Reading a nanobody interface through its mutations

The starting design is a nanobody that sets its three CDR loops against a largely helical site on an SLH domain-containing protein from unclassified Candidatus Gracilibacteria.

Target, possibly one domain of the protein: MGITSRLEDNTTRQELVYMILAFLNKILKKNLNINNLKNAGVWNGQRPNDKVTGYEFTLMINKTKEVYKLK

Starting design: QVQLVESGGGLVQAGGSLRLSCAASGRTDSSFVTGWFRQAQGKEREFVATIYDGGPLTYYTNSVKGRFTISRDDATNTVYLQMNSLKPEDTAIYYCAASTTFSFGFPTGPGDYDYWGQGTQVTVSS

Predicted structure:
């Protein structure tokens, strides 16, 4: 999957957070919201409309896997 | 395993409005995105708009931005396409589509979608 190249296509930091939420809530059958991810440290809530970098994408995904015990 | 039924198409004068509905049934809990495509006579099926299930994320093709709005009612598993300021160029069969495969980004290709409705005709007269 070309995850990093997709994020170079103008995806914002907040958009990525919502995509992560869509995945988590569907797969794990949860009812998480954007503040749950902030409180868990997946993102800090800042610069929501800035384009997400590949580095930031990797950090956010790795933290998500850690917090929600994903492979 | 997702069934999609479009409704709300019809004949409308240029400048008018229509609201399309896409009612989903079956294993709707496995769908990540719902989108609208359209196909004018003699043309390829083209992307119009998409919306993520459960989130506020939407994405539009440039020619409809500001005129069309995609929205979702989670309680009824129905996605809407509000079409305002319609032009004759908007005339097409409109298809609702759903994807059960997750990937990051906005899926804009027909091949990104697994399930399709039968389509509803929209005709905009001058």
């Amino acid at each position: 999957m070309g995850i990093t190249s997709r994020l170079e296509d103008n995806t914002t930091r907040q958009e990525l957070v919502y995509m992560i939420l869509a995945f988590l809530n569907k797969i794990l059958k949860k009812n998480l919201n954007i503040n749950n991810l902030k409180n868990a440290g997946v993102w800090n809530g800042q610069r929501p409309n800035d384009k997400v970098t590949g580095y930031e994408f990797t950090l956010m995904i790795n933290k998500t896997k850690e917090v929600y015990k994903l492979k | 395993q997702v069934q999609l039924v479009e409704s709300g198409g019809g004949l409308v004068q240029a400048g008018g409005s229509l609201r399309l509905s896409c009612a989903a049934s079956g294993r709707t809990d496995s769908s990540f995105v719902t989108g609208w495509f359209r196909q004018a006579q003699g043309k390829e099926r083209e992307f119009v708009a998409t919306i993520y299930d459960g989130g506020p994320l939407t994405y539009y093709t440039n020619s409809v931005k500001g005129r069309f709005t995609i929205s979702r009612d989670d309680a009824t598993n129905t996605v809407y396409l509000q079409m305002n300021s319609l032009k004759p160029e908007d005339t097409a069969i409109y298809y609702c589509a759903a994807s059960t495969t997750f990937s990051f980004g906005f899926p804009t290709g027909p091949g990104d979608y697994d399930y399709w409705g039968q389509g509803t005709q929209v005709t905009v007269s001058s």

Numbering is sequential along each chain, not an antibody scheme, and all mutations are in the binder. CDR1 lies against target F23, K26 and I27. CDR2 covers target E15, Y18, M19 and A22, with a salt bridge from binder D53 to target K26. CDR3 supplies F102, F104 and F106, with F104 among target I3, L16, M19, I20, F57 and I61.

Every structure and every change in binding here is computed, not measured. Each variant is compared with the working design, the best so far.

Consider S to I at position 31 with Y to W at position 52. Does the pair raise, lower, or preserve binding?

Result: Predicted binding is preserved. Binder W52 covers target M19 and A22 as tyrosine did, while position 31 loses its backbone hydrogen bond to target K26. Neither mutation is kept.

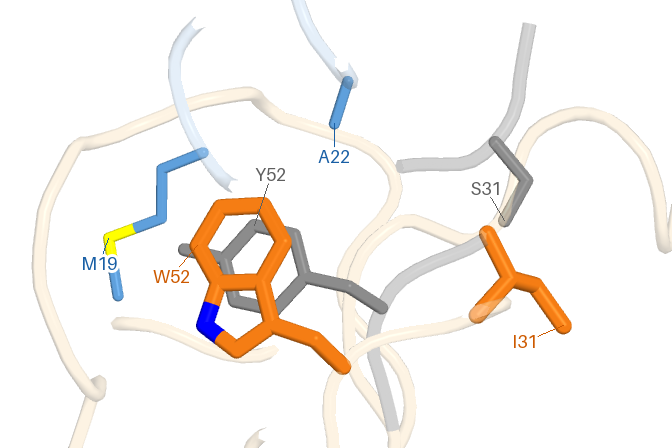
Y to W at position 52 and S to I at position 31 with target M19 and A22; in close-ups, old side chains are gray, new ones orange and target residues blue. In every panel, a dashed line is a polar contact in that particular model; only those that persist from model to model count as bonds in the text.

Is binding enhanced by S to L at position 103?

Result: No, the model has it diminished. This CDR3 serine only grazes target M1. Leucine may be too bulky here, but the variant cannot be placed reliably enough to tell. Serine stays.

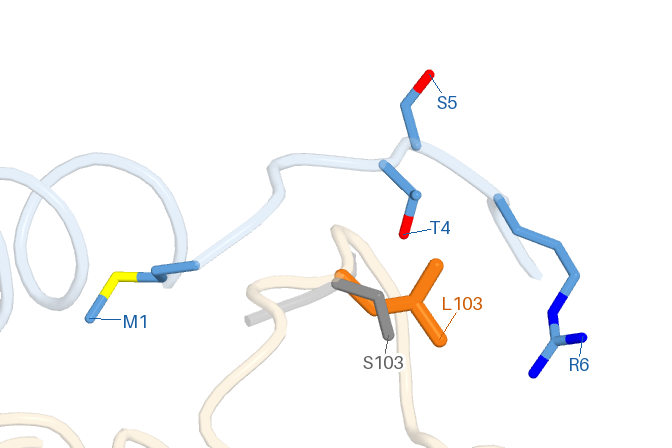
S to L at position 103 with target M1, T4, S5 and R6.

Does F to L at position 104 with F to Q at position 106 compromise recognition?

Result: Yes, predicted recognition is compromised. Binder L104 retains most of its hydrophobic neighbors but loses target I20. Binder Q106 trades packing on target E15 and M19 for hydrogen bonds to R6, D9 and E15. The new bonds apparently cannot replace two aromatic rings, so both phenylalanines stay.

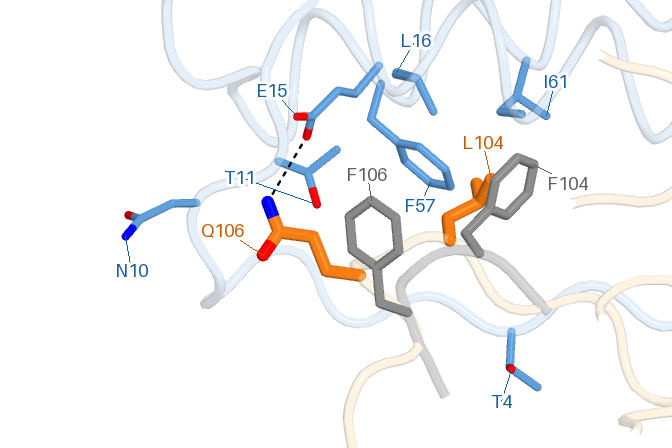
F to L at position 104 and F to Q at position 106 with target E15, L16, F57 and I61.

Consider D to W at position 53. Does binding rise, fall, or hold?

Result: It rises in the prediction, and W53 joins the working design. The salt bridge disappears, but tryptophan still lies against target K26, whose long carbon chain can suit a ring. Backbone hydrogen bonds also appear from binder G54 to target N25 and from binder F104 to target T4 and R6, suggesting better seating overall.

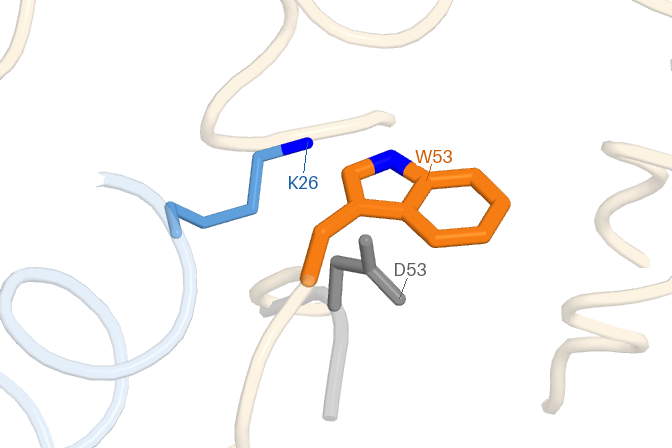
D to W at position 53 with target K26.

Is binding enhanced by S to I at position 31 with G to Q at position 55?

Result: Yes, computed binding is enhanced, and both are kept. Position 31 retains its backbone bond to target K26. Glutamine reaches target Y18, L21 and A22, where glycine only brushed A22. That added surface may help, although binder W53 leaves target K26 and neither mutation is tested alone.

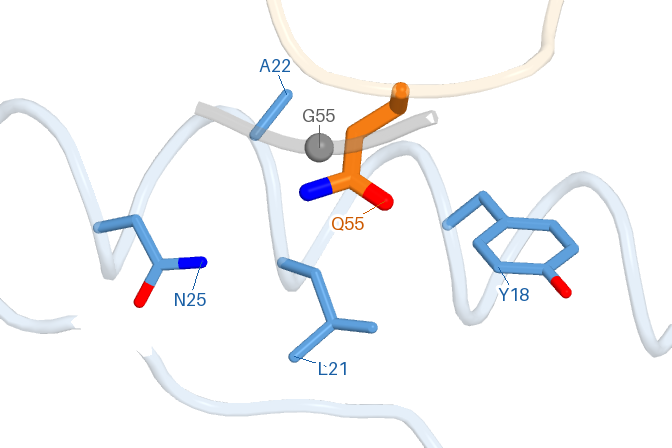
G to Q at position 55 with target Y18, L21, A22 and N25.

Does Y to W at position 52, on its own, compromise recognition?

Result: No, modelled recognition is essentially unaffected. Either ring covers target M19 and A22, while contacts elsewhere are both gained and lost. Tyrosine stays.

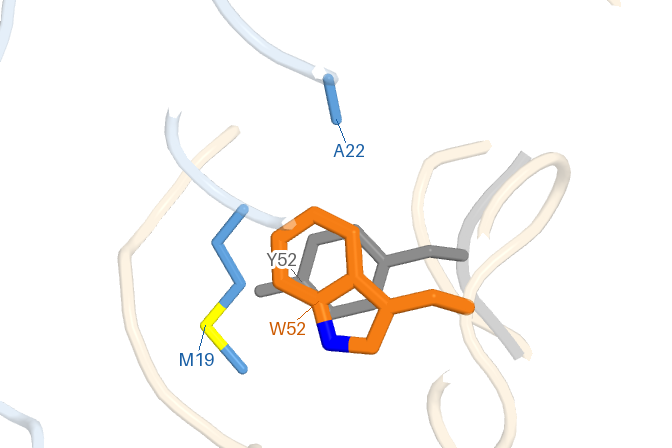
Y to W at position 52 with target M19 and A22.

Consider Y to K at position 59 with F to Y at position 102. Is binding raised, lowered, or preserved?

Result: The prediction is lower, and both are discarded. Binder K59 makes a salt bridge to target E8, where tyrosine had no consistent partner. Binder Y102 keeps target F23, adds I27 and swaps packing on M19 for a hydrogen bond to its backbone. Meanwhile, binder F32 leaves target F23 and binder F106 leaves target E15. Lost packing may outweigh the polar gains.

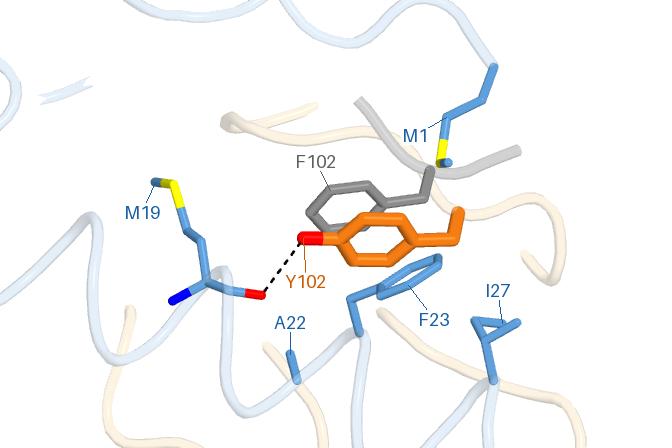
F to Y at position 102 with target M19, F23 and I27.

Is binding enhanced by Y to W at position 52, Q to G at position 55 and T to S at position 101?

Result: Yes, it is expected to improve, and all three are kept. Binder W52 holds target M19 and A22, and position 101 has no stable contact either way. Glycine gives up glutamine's packing, but binder W53 regains target K26 and binder G54 again bonds to target N25. CDR2 may settle better, though no single mutation can be credited.

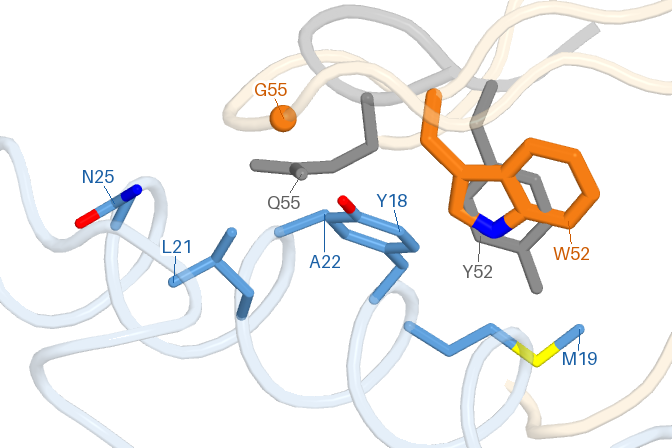
Q to G at position 55 and Y to W at position 52 with target Y18, M19, L21 and A22.

Do F to Y at position 32, W to F at position 53 and P to R at position 56 compromise recognition?

Result: Yes, the model shows poorer recognition, and none is kept. Binder F53 packs against target A22 and K26, and binder R56 still meets target Y18. Binder Y32, however, loses target F23, K26 and I27. Its hydroxyl may suit that largely nonpolar patch poorly.

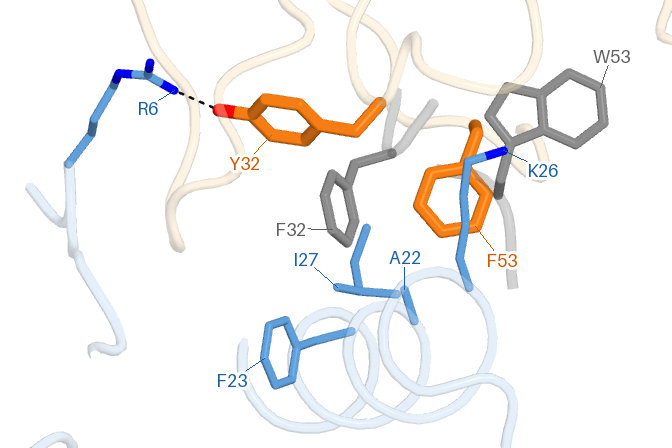
F to Y at position 32 and W to F at position 53 with target A22, F23, K26 and I27.

Consider D to E at position 29, W to E at position 52 and L to I at position 57. Which way does binding move?

Result: Predicted binding falls sharply, and all are dropped. Previously, binder D29 bonded through its backbone to target K26, binder W52 covered target M19 and A22, and binder L57 covered target Y18 and M19. No dependable structure emerges, but placing a charge on that hydrophobic surface is a plausible cause.

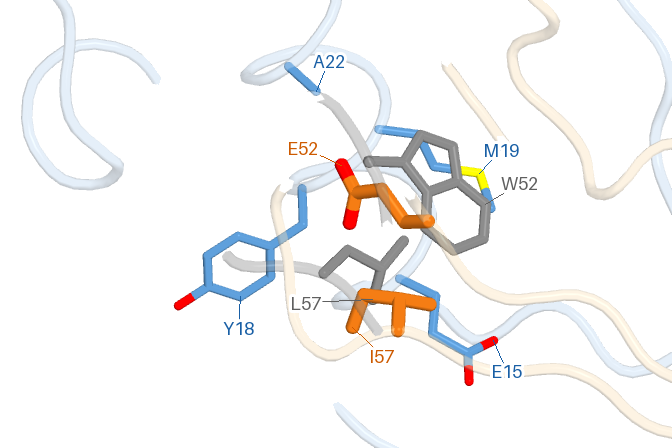
L to I at position 57 and W to E at position 52 with target E15, Y18, M19 and A22.

Is binding enhanced by W to D at position 53?

Result: No, computed binding is greatly diminished, so tryptophan stays. The salt bridge to target K26 returns, but binder I31 and G54 lose their backbone bonds and binder F32 leaves target F23. Tested in both directions, this position favors the ring over the complementary charge.

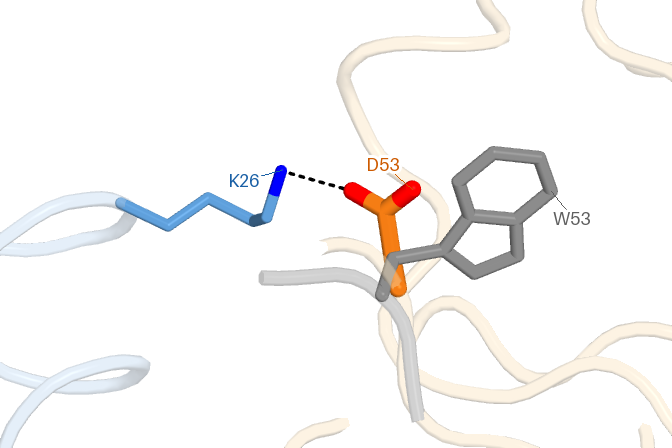
W to D at position 53 with target K26, the old binder laid onto the new pose.

Does G to A at both positions 54 and 55 compromise recognition?

Result: No, predicted recognition improves, and both are kept. Position 54 exchanges its backbone bond to target N25 for packing on K26, while position 55 remains peripheral. Binder L57, Y59 and F102 gain target E15, N10 and M1 respectively, although CDR1 loses contacts. Alanine may steady CDR2 by restricting its backbone.

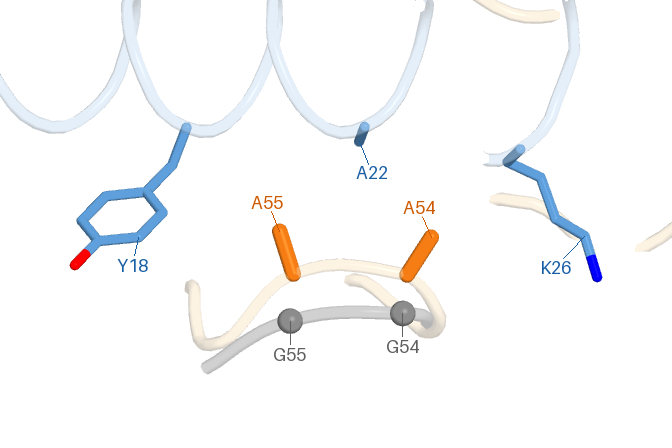
G to A at positions 54 and 55 with target Y18, A22 and K26, the old binder laid onto the new pose.

Consider S to Y at position 103, G to D at position 105 and F to H at position 106. Do they raise, lower, or preserve binding?

Result: They lower it in the model and are discarded. Binder D105 gains a salt bridge to target R6, and binder H106 keeps phenylalanine's partners while adding hydrogen bonds. But position 103 leaves target G2 and I3, and binder F104 loses its backbone bond to target G2. A weaker hold on the target's N-terminal loop may be responsible.

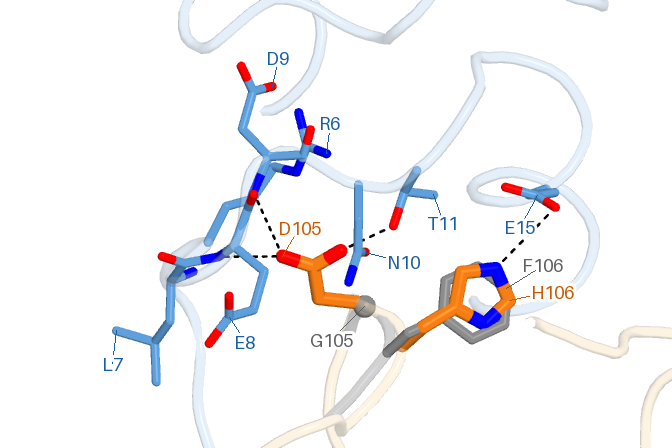
F to H at position 106 and G to D at position 105 with target R6, N10 and E15.

Is binding enhanced by D to Q at position 29, Y to H at position 59 and P to I at position 107?

Result: No, it is predicted to drop steeply, and none is kept. Binder Q29 gains a backbone bond to target K26, but position 59 loses target N10 and position 107 loses target T4. Binder F102 and F104 also lose their backbone bonds to target G2. Proline's rigid ring may have been shaping CDR3.

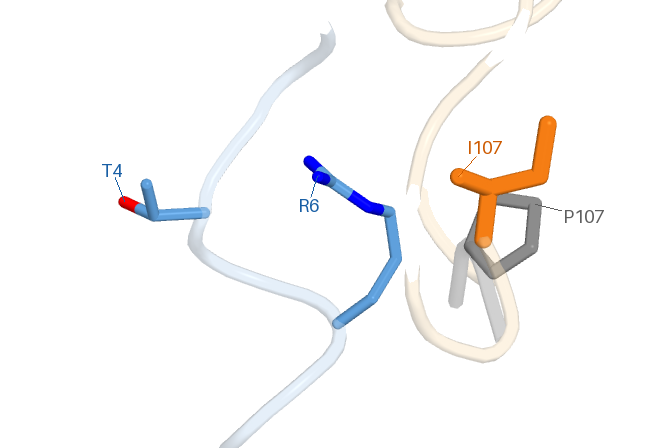
P to I at position 107 with target T4 and R6.

Does L to T at position 57 compromise recognition?

Result: Yes, modelled recognition suffers severely, so leucine stays. Leucine spans target E15, Y18 and M19, whereas the shorter, more polar threonine reaches only E15. This lone mutation suggests that covering Y18 and M19 matters greatly.

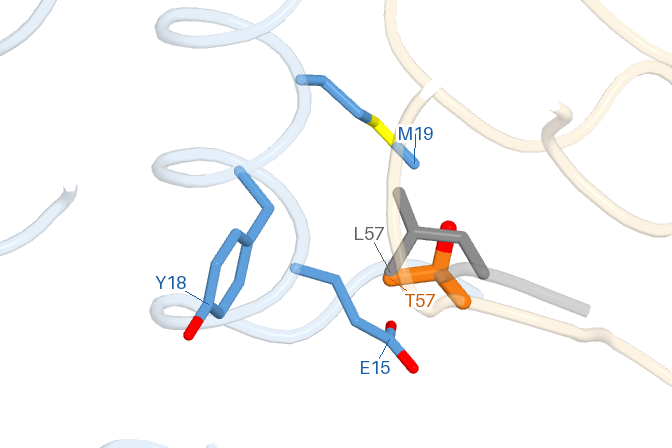
L to T at position 57 with target E15, Y18 and M19.

Consider W to M at position 52 with F to E at position 106. Does binding rise, fall, or hold?

Result: Computed binding falls heavily, and both are dropped. The pair removes two rings from target M19, and glutamate could be repelled by target E15. With no trustworthy model of the complex, these explanations remain tentative.

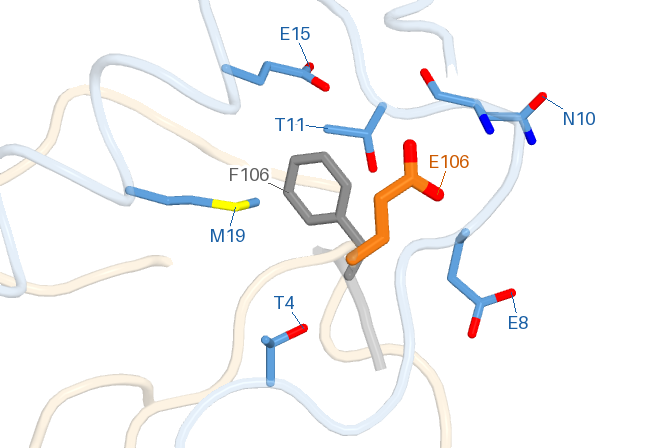
F to E at position 106 with target N10, E15 and M19.

The best design is the one that gains the two alanines. It differs from the start by I31, W52, W53, A54, A55 and S101, and is predicted to bind far better, with a confidently modelled interface.

Final design: QVQLVESGGGLVQAGGSLRLSCAASGRTDSIFVTGWFRQAQGKEREFVATIWWAAPLTYYTNSVKGRFTISRDDATNTVYLQMNSLKPEDTAIYYCAASTSFSFGFPTGPGDYDYWGQGTQVTVSS

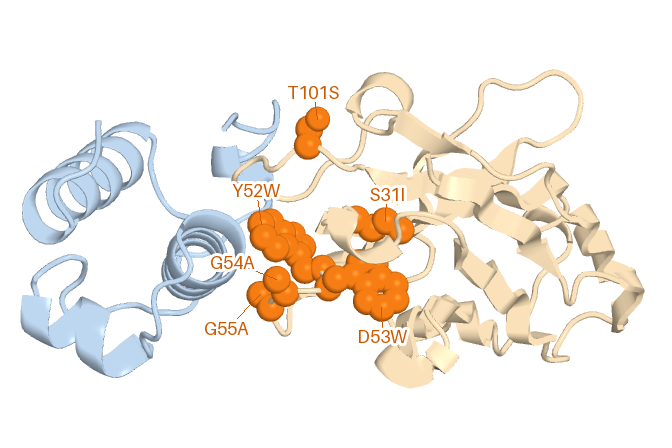
The final complex, target pale blue and binder pale orange, with side chains that differ from the start as orange spheres.

The predictions favor hydrophobic cover around target M19: tyrosine or tryptophan at binder position 52, leucine at 57 and phenylalanine at 106. Binder F104 sits among target L16, M19, I20, F57 and I61, while binder F32 and F102 meet target I27. They also favor tryptophan over aspartate at 53, though the final contacts do not explain why, and paired alanines at 54 and 55. Serine at 103 and proline at 107 accompany CDR3's backbone bonds to target G2 and T4.

They argue against a short polar residue at 57, bulk at 103 and, less certainly because those mutations came in groups, acids at 52 or 106. On this target, a new salt bridge appears to be a poor trade for lost packing.